The binder covers a largely nonpolar surface of thioredoxin, a small redox protein. An exposed tryptophan lies beside the active-site cysteines, and neighboring loops and stretches of helix complete the patch.

Target sequence: MSAININKNNFQNEIMDSEKTVLLDFWASWCAPCRMVVPIIEEIAGERPDIKVGKINVDEQPELASKFGIMSIPTLVVMKNRKIVQQVSGARPKNAILEML

Starting nanobody: QVQLVETGGGLVQPGGSLRLSCAASGFTFGNYGNGWARQVPGKGLEWVSYISYDGSTDYQSSVKGRFTISRDNAKSTVYLQMNSLKPEDTAVYYCARGPPPGSSRFGREIFDYWGQGTQVTVSS

Structure prediction before any mutation:
Amino acid sequence: MSAININKNNFQNEIMDSEKTVLLDFWASWCAPCRMVVPIIEEIAGERPDIKVGKINVDEQPELASKFGIMSIPTLVVMKNRKIVQQVSGARPKNAILEML
Amino acid sequence: QVQLVETGGGLVQPGGSLRLSCAASGFTFGNYGNGWARQVPGKGLEWVSYISYDGSTDYQSSVKGRFTISRDNAKSTVYLQMNSLKPEDTAVYYCARGPPPGSSRFGREIFDYWGQGTQVTVSS
């Protein structure tokens, strides 16, 4: 499995309607620290079928970025039962991300 | 390595002025936007002002008319001129790097690198 590209049209079906724990990565192509996190997110998506993993490009999805109050990238969001349970900014290693799940 | 260093903070009386500077290094300064955010005691981080790569500016409503963001590309420095300061302006002010040309934004700006901050205290 790979991380899903999330936009305003699939956000409800892929994220809000999911029964799984959700991991979201807010990123942009110009964001150098974001490039360190993307490979980690893809590894988690491949290793943890119990986790719904999505990527949100903030340049393409300004409404979604605003909905989550994103001011810093990269930002990782963990949702359980349709609620945000963690929201953290900054690049971090895989073990730190896994501990958030 | 990208580095942003804020200076110019301090203690000032209500109605006073301060000028913050943010020295940038480790990237092509003119290709990026820059902004200011502040951490108000007991509250979260709030956006203050932004200057785009093309020189256009924007401000939070509570600081419009009192604060002016500017930059000097030759010195790779962003400034925040703060006039008519009020006690509610007391915060740690952070400089941050924003998006390059071609990025589309609505609402607040989004930043990838941040400075360590400078304290501004407005008190009698």

The nanobody engages this surface mainly through its third complementarity-determining region (CDR3), assisted by framework residues Leu45 and Trp114. Residues are numbered sequentially along each chain, not by an antibody scheme. All structures here are modeled, so every effect on binding is a prediction rather than a measurement. Each round is compared with the baseline, the best design so far, which is initially the starting nanobody.

Under P100H/D112Y, the interface with the target is predicted to become much weaker. In the baseline, CDR3 residue Pro100 rests against target Trp30, while Asp112 lies against target Trp30, Cys31 and Pro33. The variant cannot be placed reliably on the target. Two larger rings may crowd the tryptophan, but neither substitution can be blamed alone, and the baseline stands.

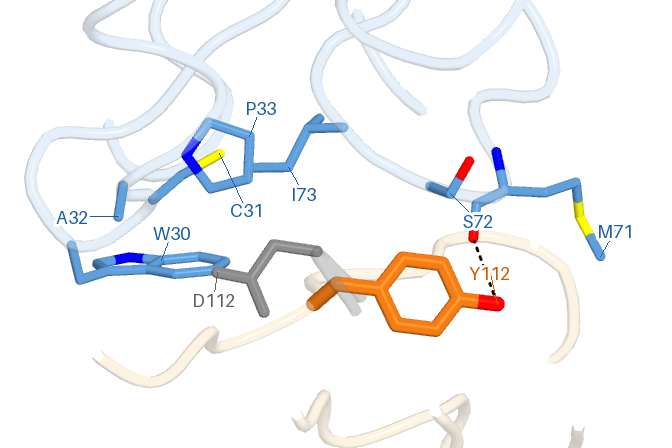
D112Y is shown near target Trp30, Cys31 and Pro33, with the old side chain gray, the new one orange and target residues blue. Each close-up shows one of several predicted models, with close polar atoms joined by dashes; the text goes by what most predictions agree on, which may be fewer bonds.

D112M is worth a look, because it is expected to impair binding severely. With Asp112 alone replaced, the model no longer settles on a bound arrangement. Methionine is longer than aspartate and uncharged, which suggests that the space beside target Trp30, Cys31 and Pro33 suits a short polar group despite its nonpolar neighbors. Asp112 stays.

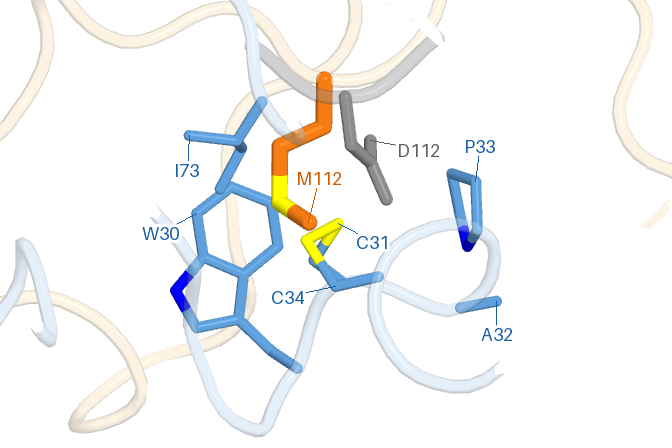
D112M is overlaid on the baseline pose beside target Trp30, Cys31 and Pro33.

The F111V variant is assessed next, and its predicted binding is far weaker than that of the baseline. Binder Phe111 leans on target Met71 and forms main-chain hydrogen bonds with target Met71 and Ile73, whereas valine yields no dependable complex. Valine has the same backbone groups, so the larger side chain may be what holds them in position. The substitution is dropped.

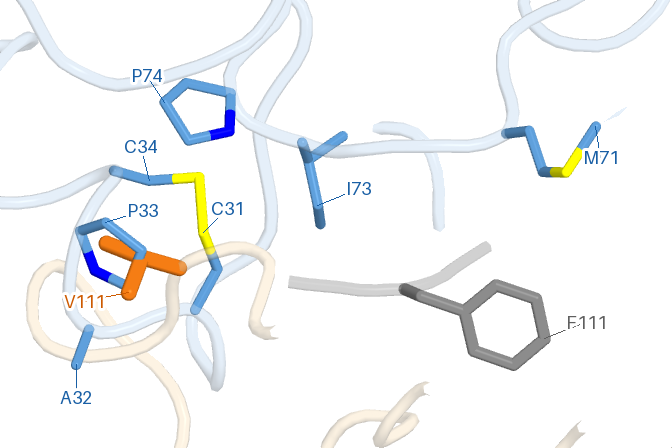
F111V is overlaid on the baseline pose near target Met71, Ile73 and Pro74.

When P99I is introduced, the modeled complex is much weaker. Pro99 of CDR3 sets its compact ring against target Trp30, and with isoleucine the position of the binder becomes uncertain. Both residues are nonpolar, so the likely difficulty is shape: a branched side chain may need more room than the loop offers. The baseline is unchanged.

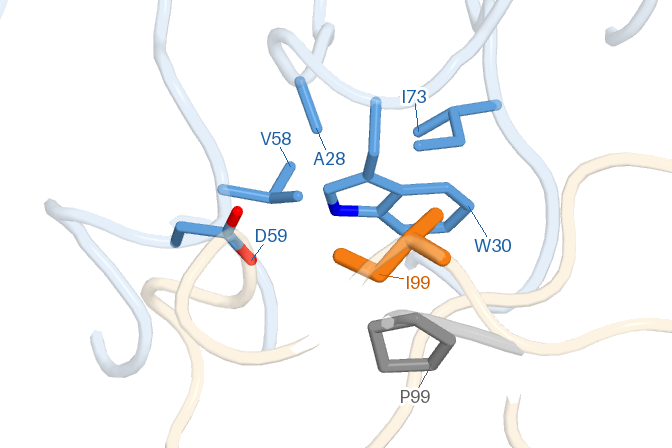
P99I is overlaid on the baseline pose near target Trp30, Val58 and Asp59.

Under F111T/Y113I, the computed interface becomes far weaker. The pair removes two aromatic rings from CDR3, that of Phe111 at target Met71 and that of Tyr113 at target Ala32 and Pro33, and no trustworthy pose remains. Threonine resembles valine in shape and may share its problem at position 111, although this round cannot separate the two effects. Neither is kept.

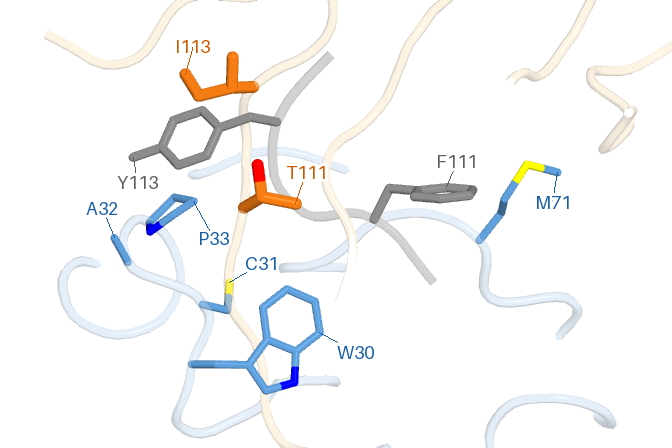
F111T/Y113I is overlaid on the baseline pose near target Ala32, Pro33 and Met71.

F111L merits attention, because it sharply impairs predicted binding. Leucine preserves much of the hydrophobic character of Phe111 and, unlike valine and threonine, does not branch next to the backbone. Even so, the pairing with target Met71 and Ile73 can no longer be modeled with confidence. The size or flatness of the ring appears to matter, and Phe111 remains.

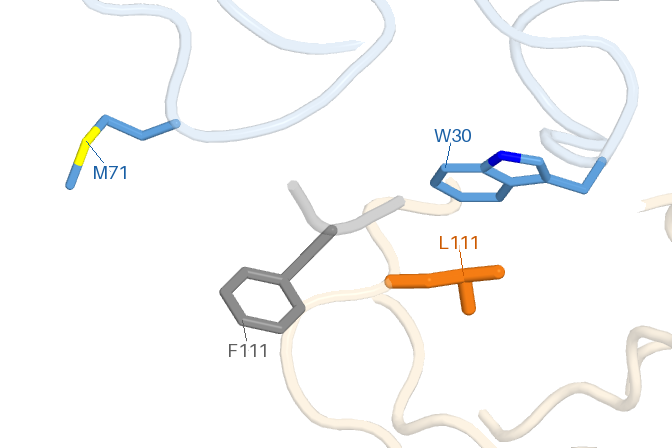
F111L is shown with target Trp30 and Met71.

For the P99Y variant, computed binding is far weaker than that of the baseline. An aromatic ring could in principle stack on target Trp30, where the proline rests, yet the variant finds no well-defined seat. Taken with isoleucine, this suggests that binder position 99 has little tolerance for bulk. Tyrosine is set aside.

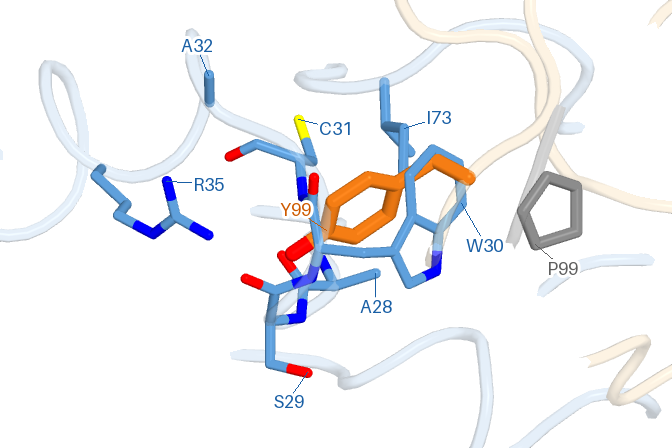
P99Y is overlaid on the baseline pose near target Ser29, Trp30 and Cys31.

When I110L/Y113M is introduced, the complex is predicted to be much weaker. Ile110 of CDR3 nestles among target Val58, Ile70, Met71, Ser72 and Ile73; leucine, with the same volume but different branching, loses Ser72 and Ile73. At binder position 113, methionine still meets target Pro33 but no longer Ala32. Either loss of packing could contribute, and both original residues are retained.

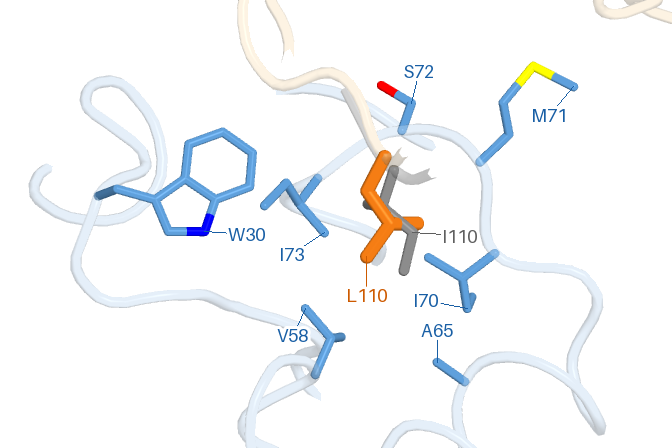
I110L is shown among target Val58, Ile70, Met71, Ser72 and Ile73.

Under G98E, the interface is expected to weaken greatly. Gly98, near the start of CDR3, only grazes target Trp30, and the glutamate variant has no reliable bound position. Glycine fits tight spaces and adopts backbone angles that other residues resist, so it can matter while making little contact. The baseline keeps it.

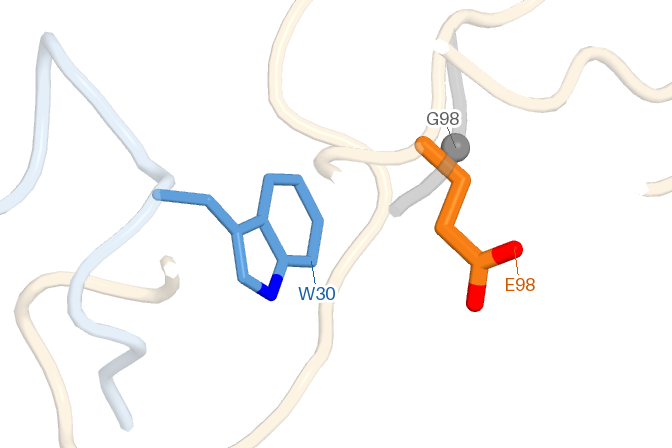
G98E is overlaid on the baseline pose beside target Trp30.

G98N is instructive, because it strongly impairs modeled binding. Asparagine is shorter than glutamate and neutral, but the glancing contact with target Trp30 again gives way to an uncertain pose. Charge alone is therefore an unlikely explanation, and the loop more probably needs the small size or backbone freedom of Gly98, which stays.

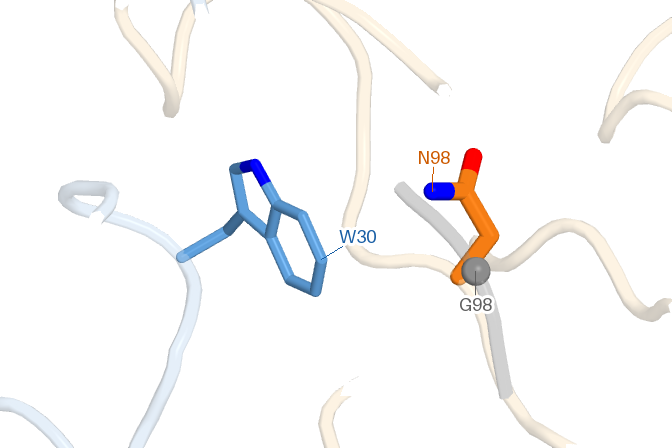
G98N is overlaid on the baseline pose beside target Trp30.

The variant in the next round is P99F/F106Y, and its predicted binding falls far below that of the baseline. Binder Pro99 contacts target Trp30, and Phe106, midway along CDR3, contacts Pro62 on a target helix; the placement of their replacements is unresolved. Bulk at position 99 would fit the earlier results, leaving the effect of the added hydroxyl at 106 unknown. The pair is discarded.

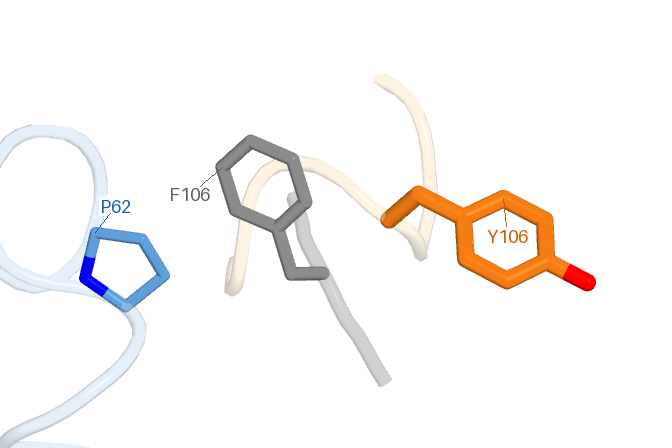
F106Y is overlaid on the baseline pose beside target Pro62.

When Y113E is introduced, the modeled complex is weaker. Glutamate maintains the contact with target Pro33 but gives up the one with Ala32. A flexible, charged side chain probably covers these small nonpolar residues less well than a broad ring does. The penalty is milder than those seen so far, but Tyr113 remains in the baseline.

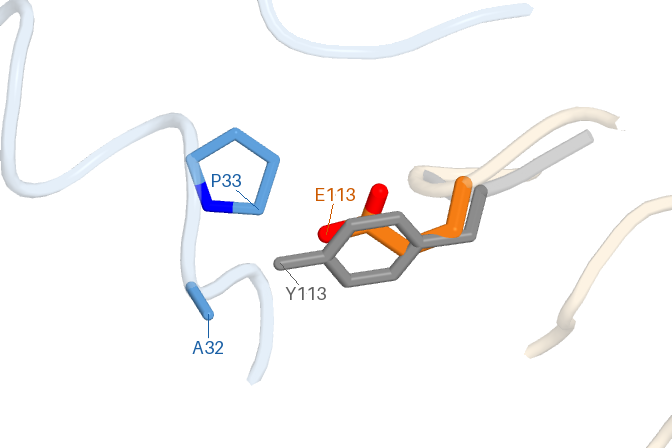
Y113E is shown with target Ala32 and Pro33.

Under P99G, the interface is predicted to become stronger. Proline lies against target Trp30, whereas glycine merely brushes it, so direct contact does not explain the gain. A smaller, more flexible residue may let CDR3 settle more comfortably, an inference consistent with the poor showing of bulky residues here. This variant becomes the baseline.

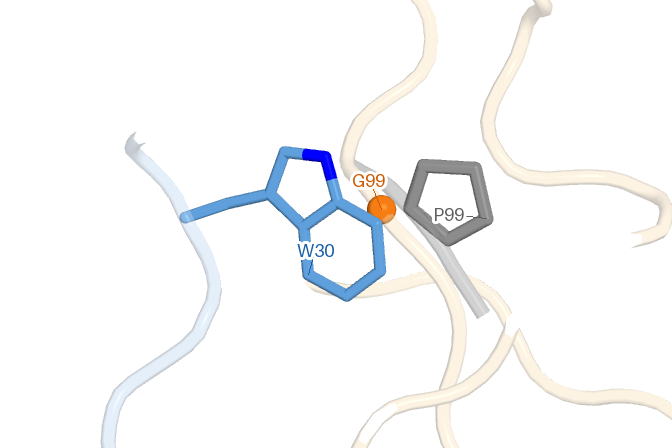
P99G is shown with target Trp30.

E109K is worth a look, because it improves predicted binding. This CDR3 position lies at the margin of the interface, where glutamate and lysine alike make only slight contact with target Ile70 and Met71. Reversing the charge might alter longer-range electrostatics or the conformation of the loop, but the contacts supply no explanation. Lys109 joins Gly99 in the baseline.

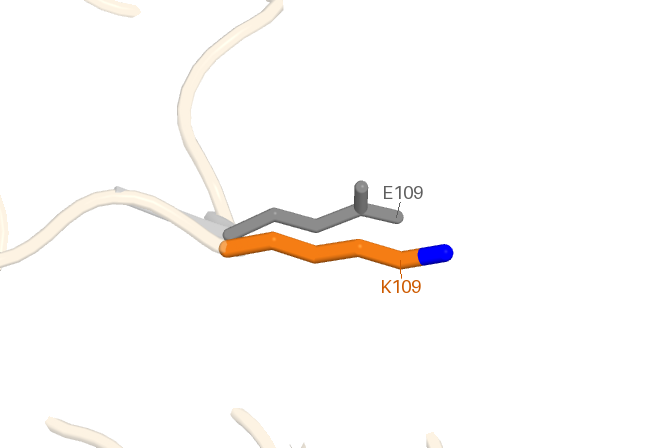
E109K is shown with no target residue near enough to be drawn.

For the R97W variant, expected binding is far weaker than that of the baseline. Arg97, at the base of CDR3, only skims target Trp30 and Ala32, yet tryptophan leaves the complex poorly defined. The arginine may support the loop, or the rigid indole ring may simply not fit. Arg97 is retained.

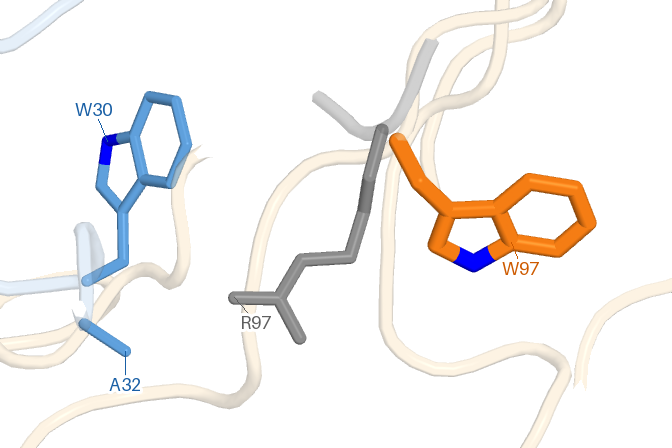
R97W is overlaid on the baseline pose near target Trp30 and Ala32.

When G98F/S103F is introduced, the computed complex is much weaker. In the current baseline, both CDR3 residues lightly touch target Trp30, and Ser103 also grazes target Asp59. Neither phenylalanine makes a lasting contact, and the binder shifts. Its Ile110 and Phe111 now meet target Ser72, and its Trp114 reaches target Ser89. However, binder Phe106 leaves target Pro62, and Trp114 loses both its packing against target Met71 and its hydrogen bond to Ser72. The new contacts apparently do not repay these losses, and the baseline stands.

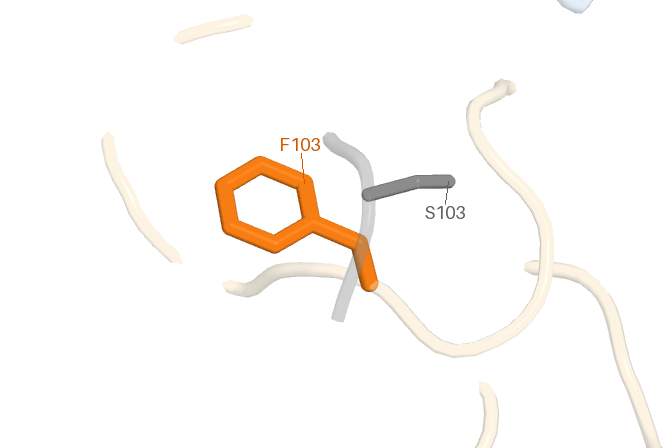
S103F is shown with the old binder overlaid on the new pose and no target residue near enough to be drawn.

Under G99P/S104P, the predicted interface becomes stronger. Proline returns to binder position 99 and again rests against target Trp30. Farther along CDR3, Ser104 hydrogen-bonds to target Asp59, and its replacement packs against that residue instead. Proline restricts the backbone, so the pair may hold the loop nearer its bound shape. Because glycine is preferred at 99 when 104 is serine, the gain does not show that restoring Pro99 helps by itself. Both substitutions are carried forward.

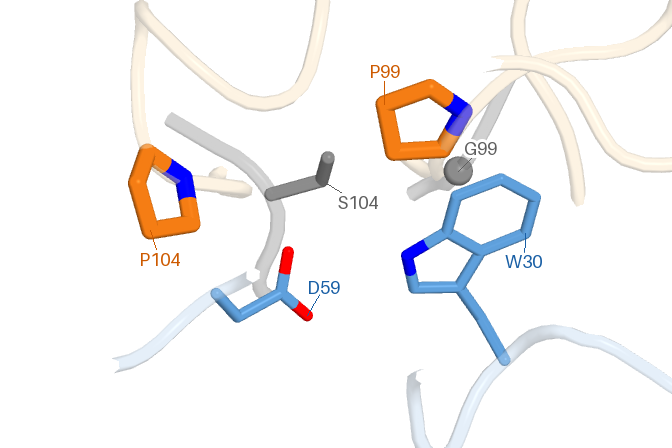
G99P/S104P is shown with target Trp30 and Asp59.

This variant ranks highest in the series. It differs from the start only by S104P/E109K and is predicted to bind far better, with a confidently modeled interface.

Final nanobody: QVQLVETGGGLVQPGGSLRLSCAASGFTFGNYGNGWARQVPGKGLEWVSYISYDGSTDYQSSVKGRFTISRDNAKSTVYLQMNSLKPEDTAVYYCARGPPPGSPRFGRKIFDYWGQGTQVTVSS

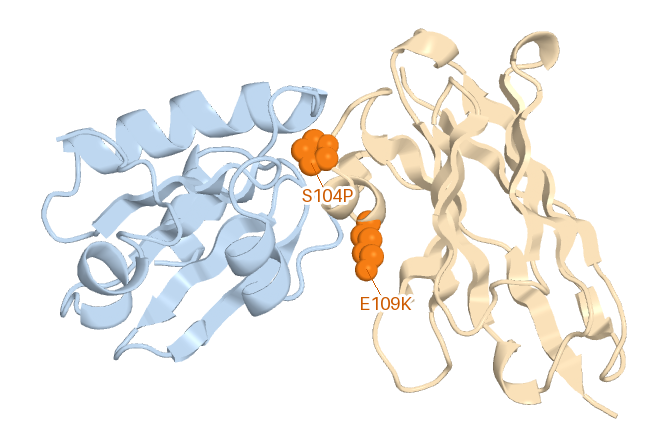
The whole final complex is shown with the target pale blue, the binder pale orange and the S104P/E109K side chains as orange spheres.

The predictions favor a binder that fits closely against the target loop from Ile70 to Ile73. Binder position 110 is best served by isoleucine, although leucine is tested only in a pair. Position 111 calls for phenylalanine, whose backbone pairs with target Met71 and Ile73. Framework Leu45 and Trp114, neither of which is varied, cover target Met71, and Trp114 hydrogen-bonds to target Ser72.

Around target Trp30, the favored design places Tyr32 of CDR1 and the compact rings of Pro99 and Pro100, with glycine at 98. Its short, polar Asp112 hydrogen-bonds to the backbone of target Ala32, and its aromatic Tyr113 covers target Pro33. Elsewhere, binder Pro104 meets target Asp59, binder Phe106 lies on target Pro62, Ala65 and Ser66, and lysine is preferred to glutamate at 109.

The models disfavor adding a side chain at binder position 98, bulk at 99 or 112, tryptophan at 97, and loss of the ring at 111 or 113. Although this surface is largely nonpolar, predicted binding appears to depend more on a well-shaped CDR3 than on added hydrophobic bulk.